# Refining a minibinder against a bacterial tRNA-specific adenosine deaminase

The target is a bacterial tRNA-specific adenosine deaminase: MTEEYYMQQALREAQLAFDKGEVPVGAVIVIDNKIIARGHNQVEQLKDPTAHAEMIALTSAFNYLGAKYLPDASLYVTVEPCLMCTGALYWSKVRRVVWGAADEKNGHARITGNNWPFHPKATIERGVMATECASLMKSFFEMRR

The starting binder is: MSKENREELKRVAREVKEARKKSGSLEMIRIDRFITGLVEMVDEGLEELRLAVLFIRAMVEMVSPKYKKLLENVLRRFERVLEEEERLAQ

Predicted structure:
């Protein structure tokens, strides 16, 4: 399976959030070429400002595995993680973090700059399907003007 | 990290868990898991403690108003421990 395949699955989650009037961010968690958990933004539905796609997906993965660490997991998320979600990815030991669109307003890099806020053994990849991920976000905010 | 500082951060985690038991909200469950995870993370070293402070600041800015004072208290205690650990490392 390709990076684009998994990001496409995260985009389907983002579309579910979009359809519910939520900011359209989606995520999937992959171990051994299998999607073991998914999530999408549910901030308005749950009235919980921490209910980001990554946090939902992480909770689902912990429950599925009966574990609190995910050292073999790759997380795919449609938008650059904020610093809170980056912290959760750090303490959970996620091996690989992949995102689509940058988020200059709310992403972790606005705060951390060039400092590495991920687990030392983690790798990142950015820009996977960035145009498609960004378009969905832009459509959401343009619809709400 | 000194034994005293490690015990202080464990007390912080227990206090957050007690607050979660009184609330029952999904937000408070996520807060509990987040702080518990950070307390375990910082056993790995001083850099992890520096990052934990940064991550807690991010969560303080994110959470609902009703939880901000709880997390501000958590943040102050992590910051105090960090200050002491940096002093001891000099």
């Amino acid at each position: 399976m390709t990076e684009e395949y998994y990001m496409q699955q995260a985009l389907r989650e983002a579309q579910l959030a979009f359809d519910k009037g939520e900011v359209p961010v989606g995520a999937v968690i992959v171990i051994d070429n299998k999607i073991i958990a998914r999530g999408h933004n549910q901030v308005e539905q749950l009235k919980d400002p921490t209910a980001h796609a990554e946090m939902i997906a992480l909770t689902s993965a912990f429950n599925y595995l009966g574990a609190k660490y995910l050292p073999d997991a790759s997380l795919y998320v449609t938008v650059e993680p904020c610093l809170m979600c980056t912290g959760a990815l750090y303490w959970s030991k996620v091996r690989r973090v992949v995102w689509g669109a940058a988020d200059e307003k709310n992403g972790h890099a606005r705060i951390t700059g060039n400092n590495w806020p991920f687990h030392p053994k983690a790798t990142i990849e950015r820009g996977v399907m960035a145009t498609e991920c960004a378009s969905l976000m832009k459509s959401f905010f343009e619809m709400r003007r | 990290m000194s034994k005293e500082n490690r015990e202080e951060l464990k007390r912080v985690a227990r206090e957050v868990k007690e607050a979660r038991k009184k609330s029952g909200s999904l937000e408070m469950i996520r807060i509990d898991r987040f702080i518990t995870g950070l307390v375990e993370m910082v056993d790995e070293g001083l850099e992890e403690l520096r990052l934990a402070v940064l991550f807690i600041r991010a969560m303080v800015e994110m959470v609902s108003p009703k939880y901000k004072k709880l997390l501000e208290n958590v943040l102050r205690r992590f910051e105090r421990v960090l200050e002491e650990e940096e002093r001891l490392a000099q």

Every binding verdict here is computed from the interface of a predicted structure, and nothing is measured.

## Round 1: E27L/E48Q/V63P

Versus the running best, the starting design, E27L/E48Q/V63P is predicted to bind far worse. Beforehand, binder Glu27 sits against the like-charged target Asp48, binder Glu48 hydrogen-bonds to target Tyr90, and binder Val63 grazes target Pro49 and Thr50. The variant has no reliable pose, so the culprit is unclear.

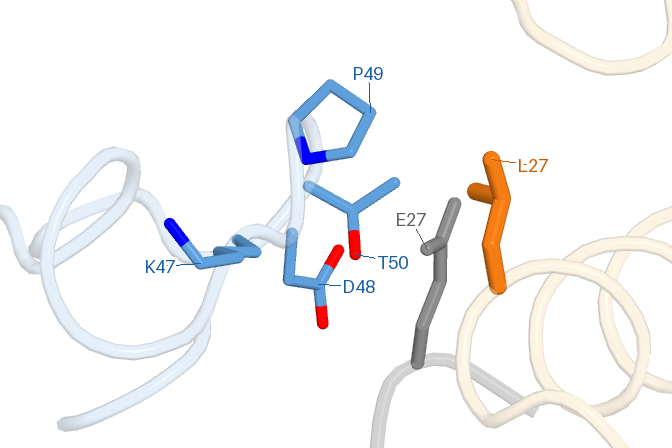
E27L near target Asp48 and Pro49, with the old side chain gray, the new one orange and target residues blue. Only one of the repeated predictions is pictured each time, with dashes for its possible hydrogen bonds; the text counts only contacts that most of the models share.

## Round 2: E27L/F34V/E40D

Scored E27L/F34V/E40D. Predicted verdict: a large loss. Binder Phe34, on helix 2, rests on target Met84, Gly87 and Ala88, a surface valine may be too small to cover. The variant cannot be placed confidently, and the other substitutions could contribute.

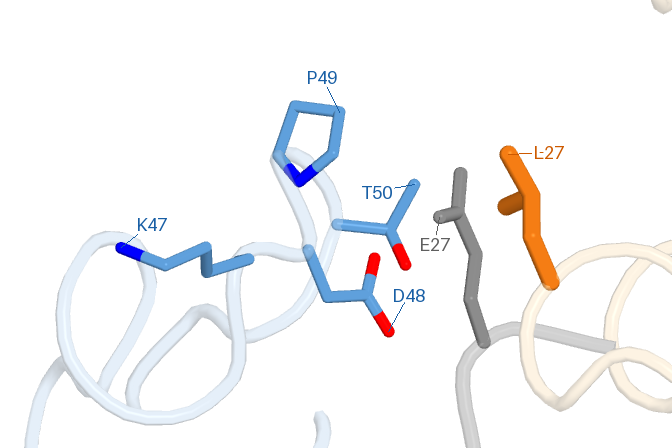
E27L beside target Lys47, Asp48, Pro49 and Thr50.

## Round 3: R30I/L46D

Basically, R30I/L46D pushes predicted binding sharply downward. Isoleucine cannot keep binder Arg30's salt bridge to target Asp48, while binder Leu46 lies in a loop without steady target contact. That makes position 30 the likelier cause, though no dependable pose confirms it.

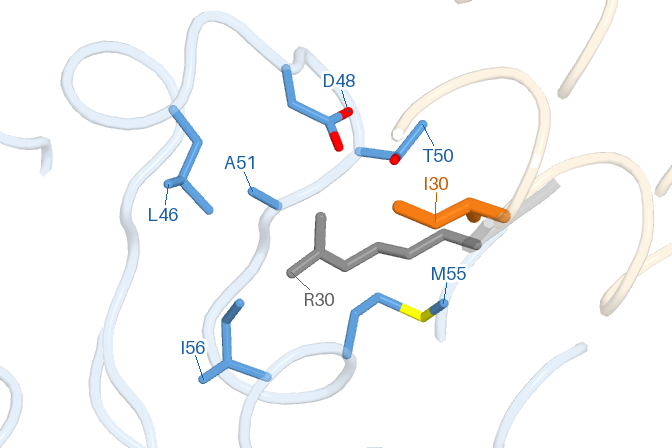
R30I near target Asp48, Thr50 and Met55.

## Round 4: L26D/L51F

Versus the running best, L26D/L51F is expected to bind far worse. Binder position 26 gains a negative charge near target Asp48, and binder Leu51, which leans on target Tyr90, becomes bulkier. Repulsion and crowding are both plausible, but the pose is uncertain.

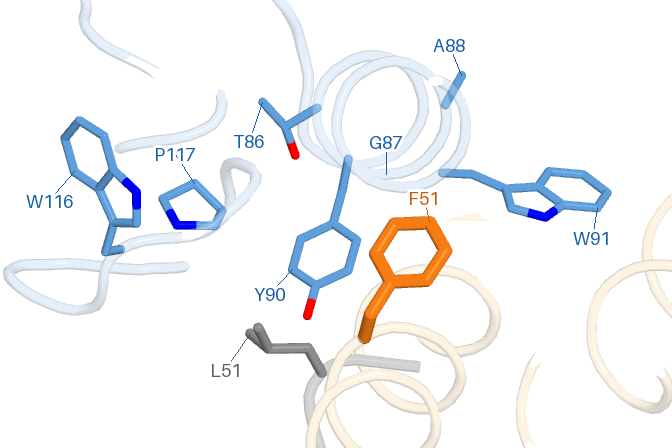
L51F near target Tyr90, Trp91 and Pro117.

## Round 5: E4R

Scored E4R. Predicted verdict: about neutral. Neither side chain at this helix 1 position of the binder keeps contact with the target, which probably explains why reversing the charge matters little. The starting design stays.

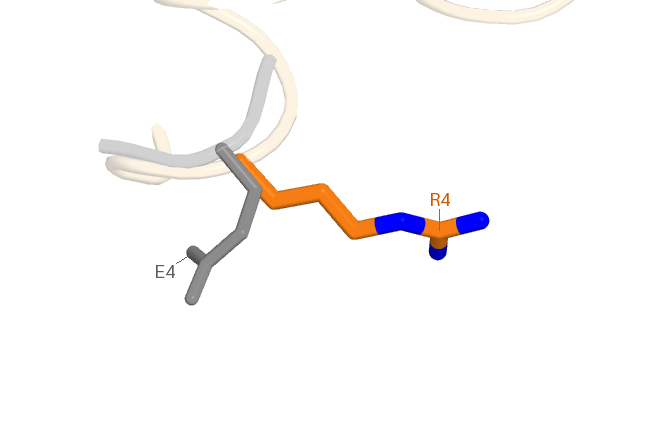
E4R, with no target residue close enough to draw.

## Round 6: R30F/L38A

Basically, R30F/L38A pushes predicted binding upward. Binder position 30 trades its salt bridge with target Asp48 for packing against target Thr50, Ala51 and Met55, while the smaller binder Ala38 still meets target Trp91. Binder Phe34 and Phe55 now reach that tryptophan too. Binder Arg33 leaves it and hydrogen-bonds to target Thr59, and binder Glu48 loses its bond to target Tyr90.

The new ring may cover a largely nonpolar patch while alanine makes room around the tryptophan. Neither effect is isolated, and both substitutions carry forward.

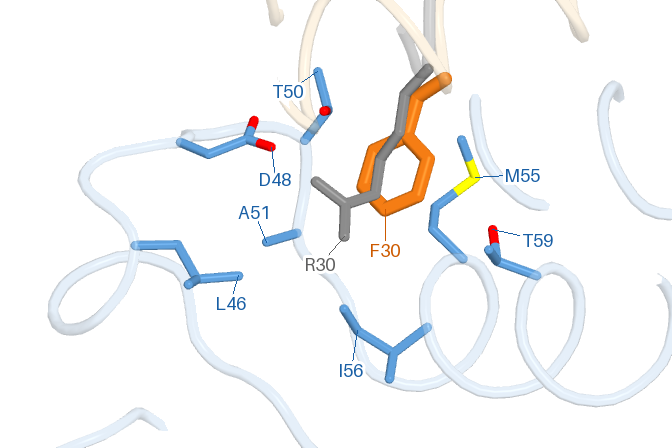
R30F near target Asp48, Thr50, Ala51 and Met55.

## Round 7: E44F

Versus the new running best, E44F is predicted to bind far worse. Binder Glu44 forms a salt bridge with target Lys93, whereas phenylalanine finds no lasting partner. Binder Phe30 and Ala58 also lose contact with target Ala51 and Met84, respectively, so the cost may come from a wider shift in fit.

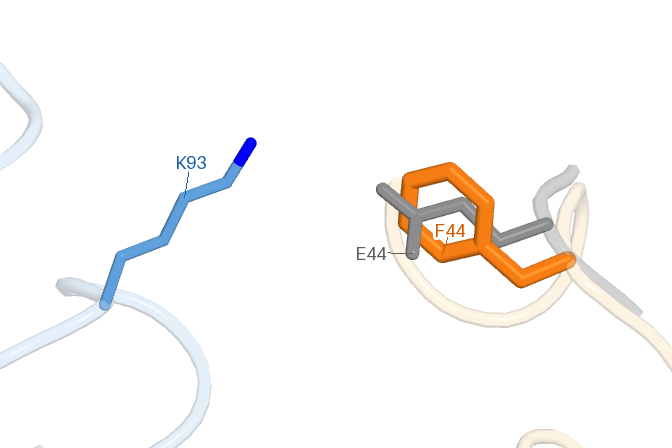
E44F beside target Lys93.

## Round 8: F30M/R33H/F34Y

Scored F30M/R33H/F34Y. Predicted verdict: a large loss. The binder gives up its ring at 30, shortens the side chain bonded to target Thr59, and adds a hydroxyl at 34, near target Gly87 and Ala88. Any of these could explain why no convincing pose emerges.

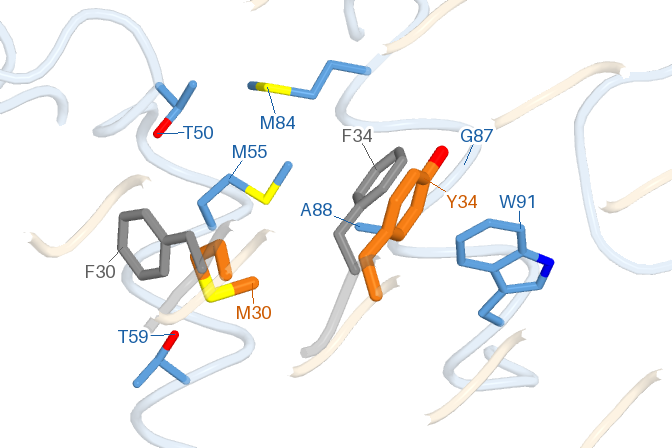
F34Y and F30M near target Met55, Met84 and Trp91.

## Round 9: L26I/G37S/E40L

Basically, L26I/G37S/E40L pushes modelled binding steeply downward. Leucine cannot reproduce binder Glu40's salt bridge to target Lys68 or its hydrogen bond to target Tyr69. Replacing binder Gly37 may also crowd target Trp91, though the variant's placement is unresolved.

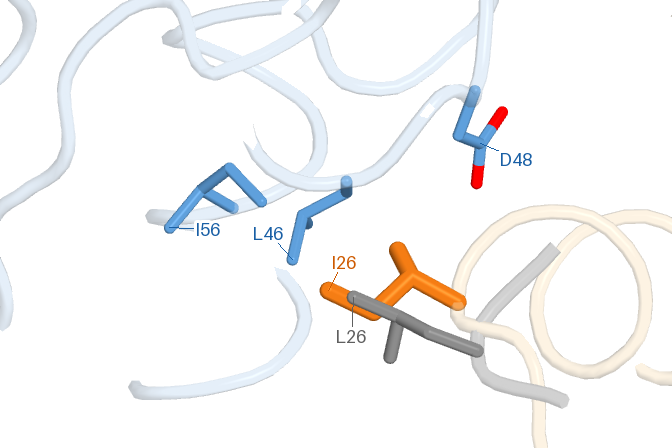
L26I near target Leu46, Asp48 and Ile56.

## Round 10: L26F/G37S/F55A

Versus the running best, L26F/G37S/F55A is computed to bind far worse. Binder Phe55, on helix 3, nestles among target Leu83, Thr86, Gly87, Tyr90, Trp91 and Pro117. Alanine would probably leave a gap there, but with accompanying substitutions and no trustworthy pose, it cannot take sole blame.

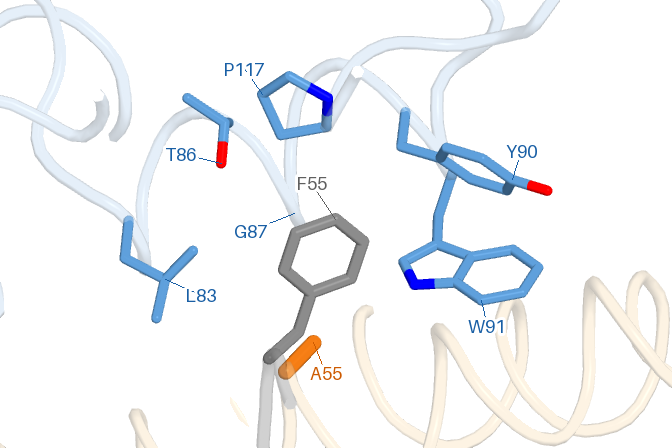
F55A among target Leu83, Tyr90, Trp91 and Pro117.

## Round 11: R33L/F34W/S64E

Scored R33L/F34W/S64E. Predicted verdict: a heavy loss. Binder Leu33 has no side-chain donor for target Thr59, binder Trp34 may be oversized against target Gly87 and Ala88, and binder Glu64 brings charge beside target Pro49. Without a reliable pose, these remain possibilities.

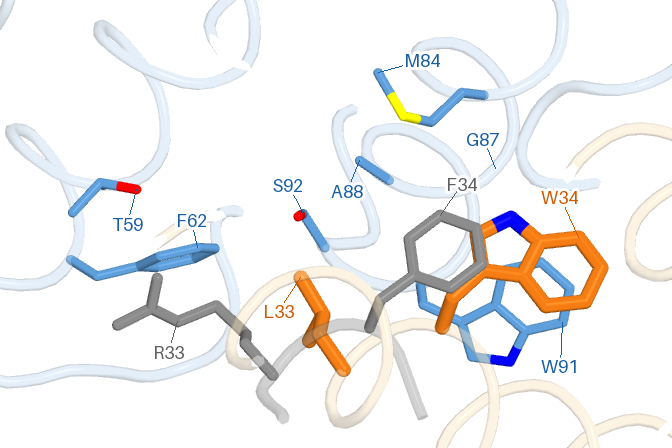
F34W and R33L near target Thr59, Phe62 and Trp91.

## Round 12: R33Q/F34M/E48S

Basically, R33Q/F34M/E48S pushes predicted binding far downward. No clear pose emerges. Binder Glu48 only brushes target Tyr90 in the running best, so suspicion falls more on losing binder Arg33's reach and binder Phe34's flat ring.

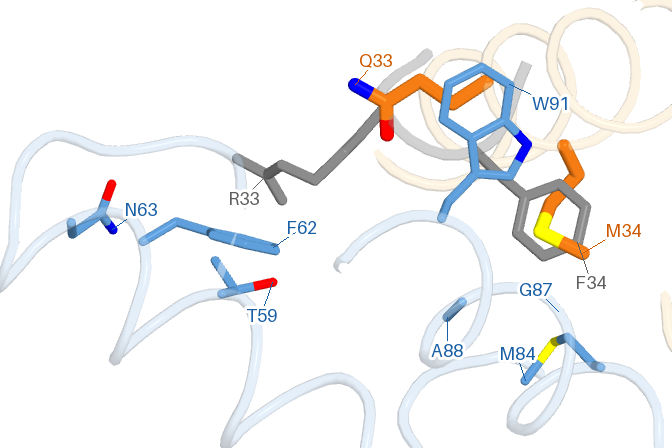
F34M and R33Q near target Phe62, Met84 and Trp91.

## Round 13: F34E/G37P

Versus the running best, F34E/G37P is expected to bind far worse. Glutamate would press a charge against the nonpolar patch around target Met84, and proline tends to disrupt helices such as the binder's helix 2. Either could account for the uncertain docking.

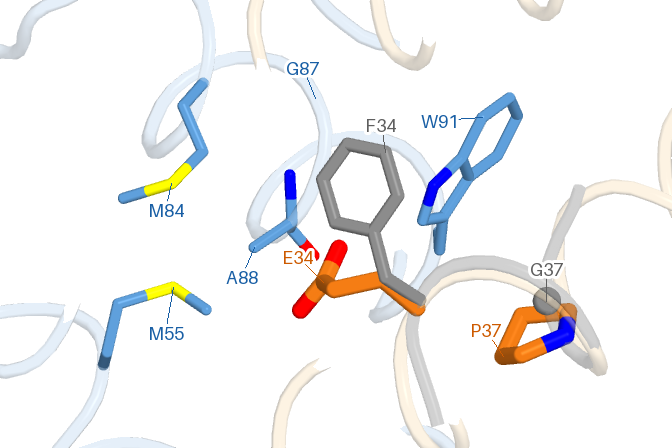
F34E and G37P laid onto the earlier design's pose, near target Met84 and Trp91.

## Round 14: L26I/G37A

Scored L26I/G37A. Predicted verdict: a large loss. Binder Leu26 only skims target Leu46 and Asp48, as binder Gly37 does target Trp91, yet the variant has no dependable pose. Such light contacts do not explain the drop, although space at 37 may be tight.

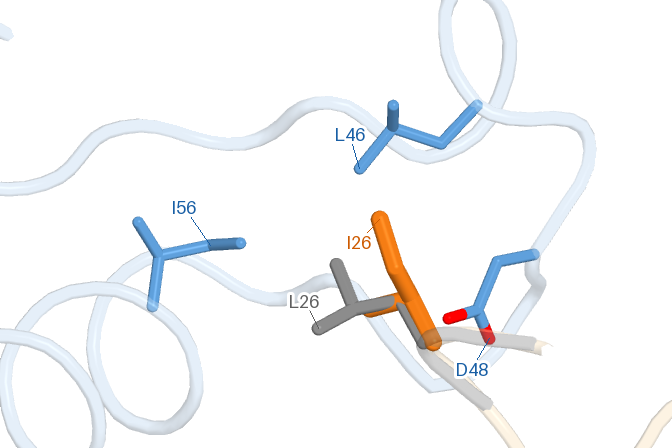
L26I laid onto the earlier design's pose, near target Leu46 and Asp48.

## Round 15: E27N/F30V

Basically, E27N/F30V pushes computed binding sharply downward. Binder Asn27 still touches target Asp48, but the backbone hydrogen bond is gone. Binder Val30 hardly reaches target Met55 and Thr59, suggesting it is too short to replace the ring. The binder's links from Arg33, Glu44 and Ala58 to target Thr59, Lys93 and Met84 also disappear.

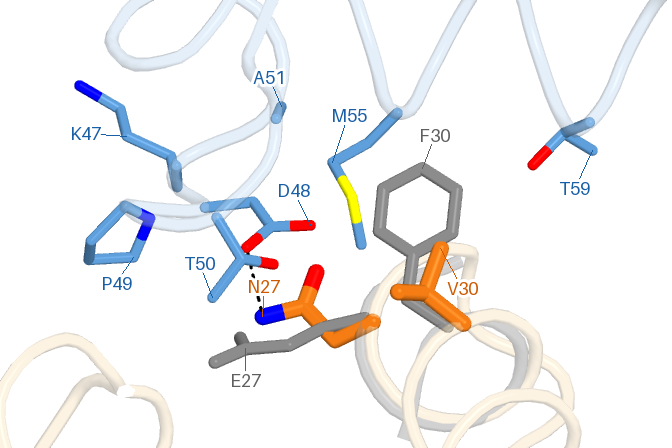
F30V and E27N near target Asp48, Thr50 and Met55.

## Round 16: E40P/M41L/F55Y

Versus the running best, E40P/M41L/F55Y is predicted to bind far worse. Binder Pro40 forfeits the polar links to target Lys68 and Tyr69 and may distort helix 2. Binder Leu41 keeps target Trp91 but loses target Tyr90 and Lys93. Binder Tyr55 retains most of its packing and hydrogen-bonds to the backbone of target Pro117, apparently without compensating.

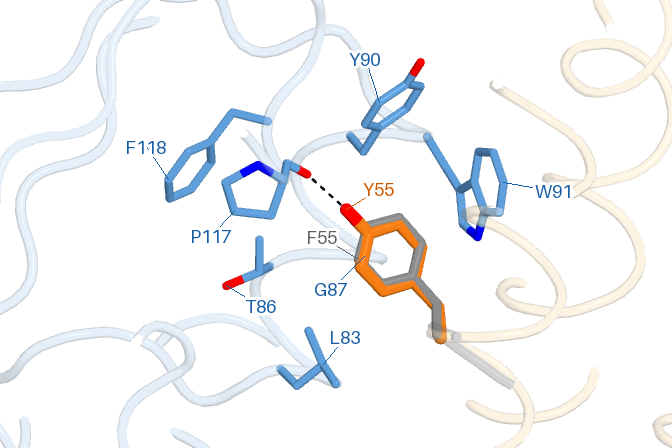
F55Y among target Tyr90, Trp91 and Pro117.

## Round 17: E27Q

Scored E27Q. Predicted verdict: a gain. Binder Gln27 keeps the backbone hydrogen bond with target Asp48, adds a further hydrogen bond to it, and settles against target Thr50. The neutral amide probably relieves repulsion while preserving glutamate's reach. Although binder Glu44 loses its salt bridge to target Lys93, this becomes the running best.

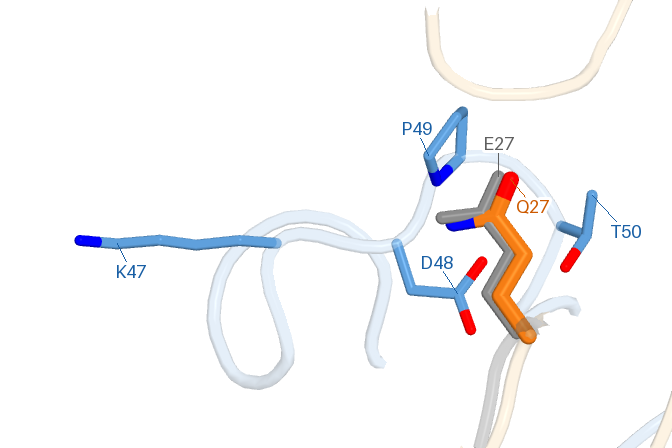
E27Q beside target Asp48 and Thr50.

## Round 18: E40D/M41N/L46D

Basically, E40D/M41N/L46D pushes predicted binding upward. Binder Asp40 lies against target Lys68 and keeps that salt bridge, but drops the bond to target Tyr69. Binder Asn41 hydrogen-bonds to target Tyr69 and Lys93 while still touching target Trp91, and binder Asp46 has no steady partner. Elsewhere, binder Glu48 regains its bond to target Tyr90, and binder Phe34 parts from target Trp91.

Short polar side chains seem to suit this polar edge, though the credit cannot be divided. All three carry forward.

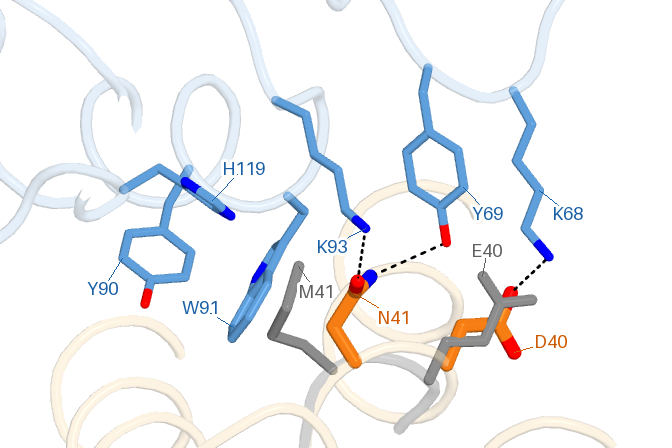
M41N and E40D near target Lys68, Tyr69 and Lys93.

## Round 19: R33Y

Versus the running best, R33Y is predicted to bind far worse. By now, binder Arg33 lies on target Phe62 and hydrogen-bonds to target Asn63. Tyrosine keeps only the packing, and binder Asn41 loses its bond to target Lys93. Arginine's flexible stem and polar tip seem to suit this site better than a rigid ring.

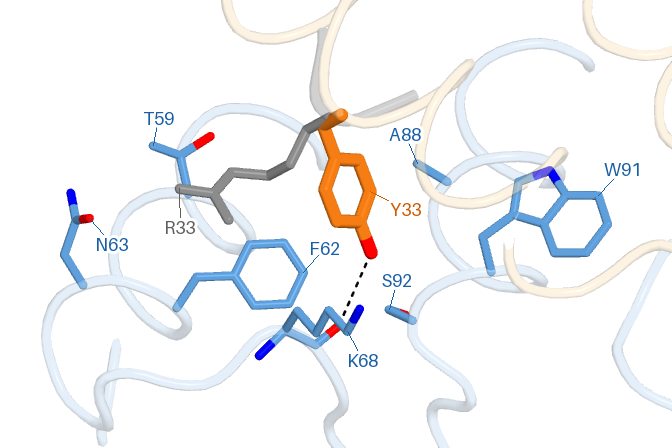
R33Y near target Thr59, Phe62 and Asn63.

## The final design

The overall best carries E27Q/R30F/L38A/E40D/M41N/L46D. It has a confidently modelled interface and is predicted to bind far better than the start.

Its sequence is: MSKENREELKRVAREVKEARKKSGSLQMIFIDRFITGAVDNVDEGDEELRLAVLFIRAMVEMVSPKYKKLLENVLRRFERVLEEEERLAQ

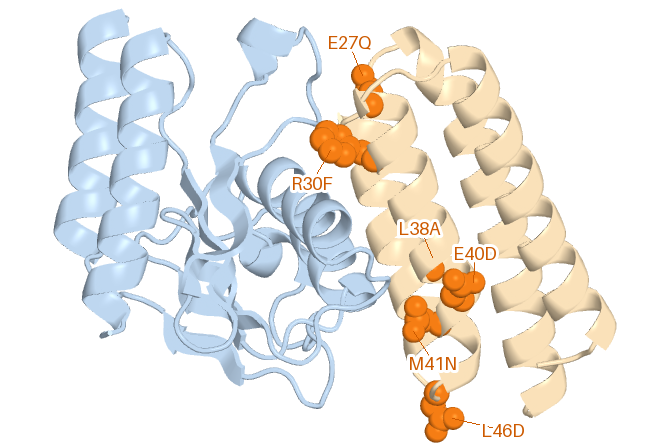
The final complex, with the target pale blue, the binder pale orange and side chains that differ from the start as orange spheres.

## What this target wants

The predictions favor an aromatic core. Binder Phe30 covers target Thr50, Ala51 and Met55, binder Phe34 covers target Met84, Gly87 and Ala88, and binder Phe55 spans the surface from target Leu83 to Trp91. Small binder residues, Gly37 and Ala38, appear to leave that tryptophan room. On helix 3, binder Leu51 rests on target Tyr90, while binder Leu54, Ala58, Met59 and Met62 add nonpolar packing around target Leu83 and Met84.

Around the core, they favor matched polar groups: a neutral Gln27 for target Asp48, a long Arg33 for target Phe62 and Asn63, an acid at 40 for target Lys68, and Asn41 for target Tyr69 and Lys93.

They argue against an acid facing target Asp48, tyrosine at binder position 33 and phenylalanine at 44. Replacing the core phenylalanines, enlarging Gly37 or putting proline in helix 2 also looks unfavorable for the binder, though that evidence comes only from combined substitutions.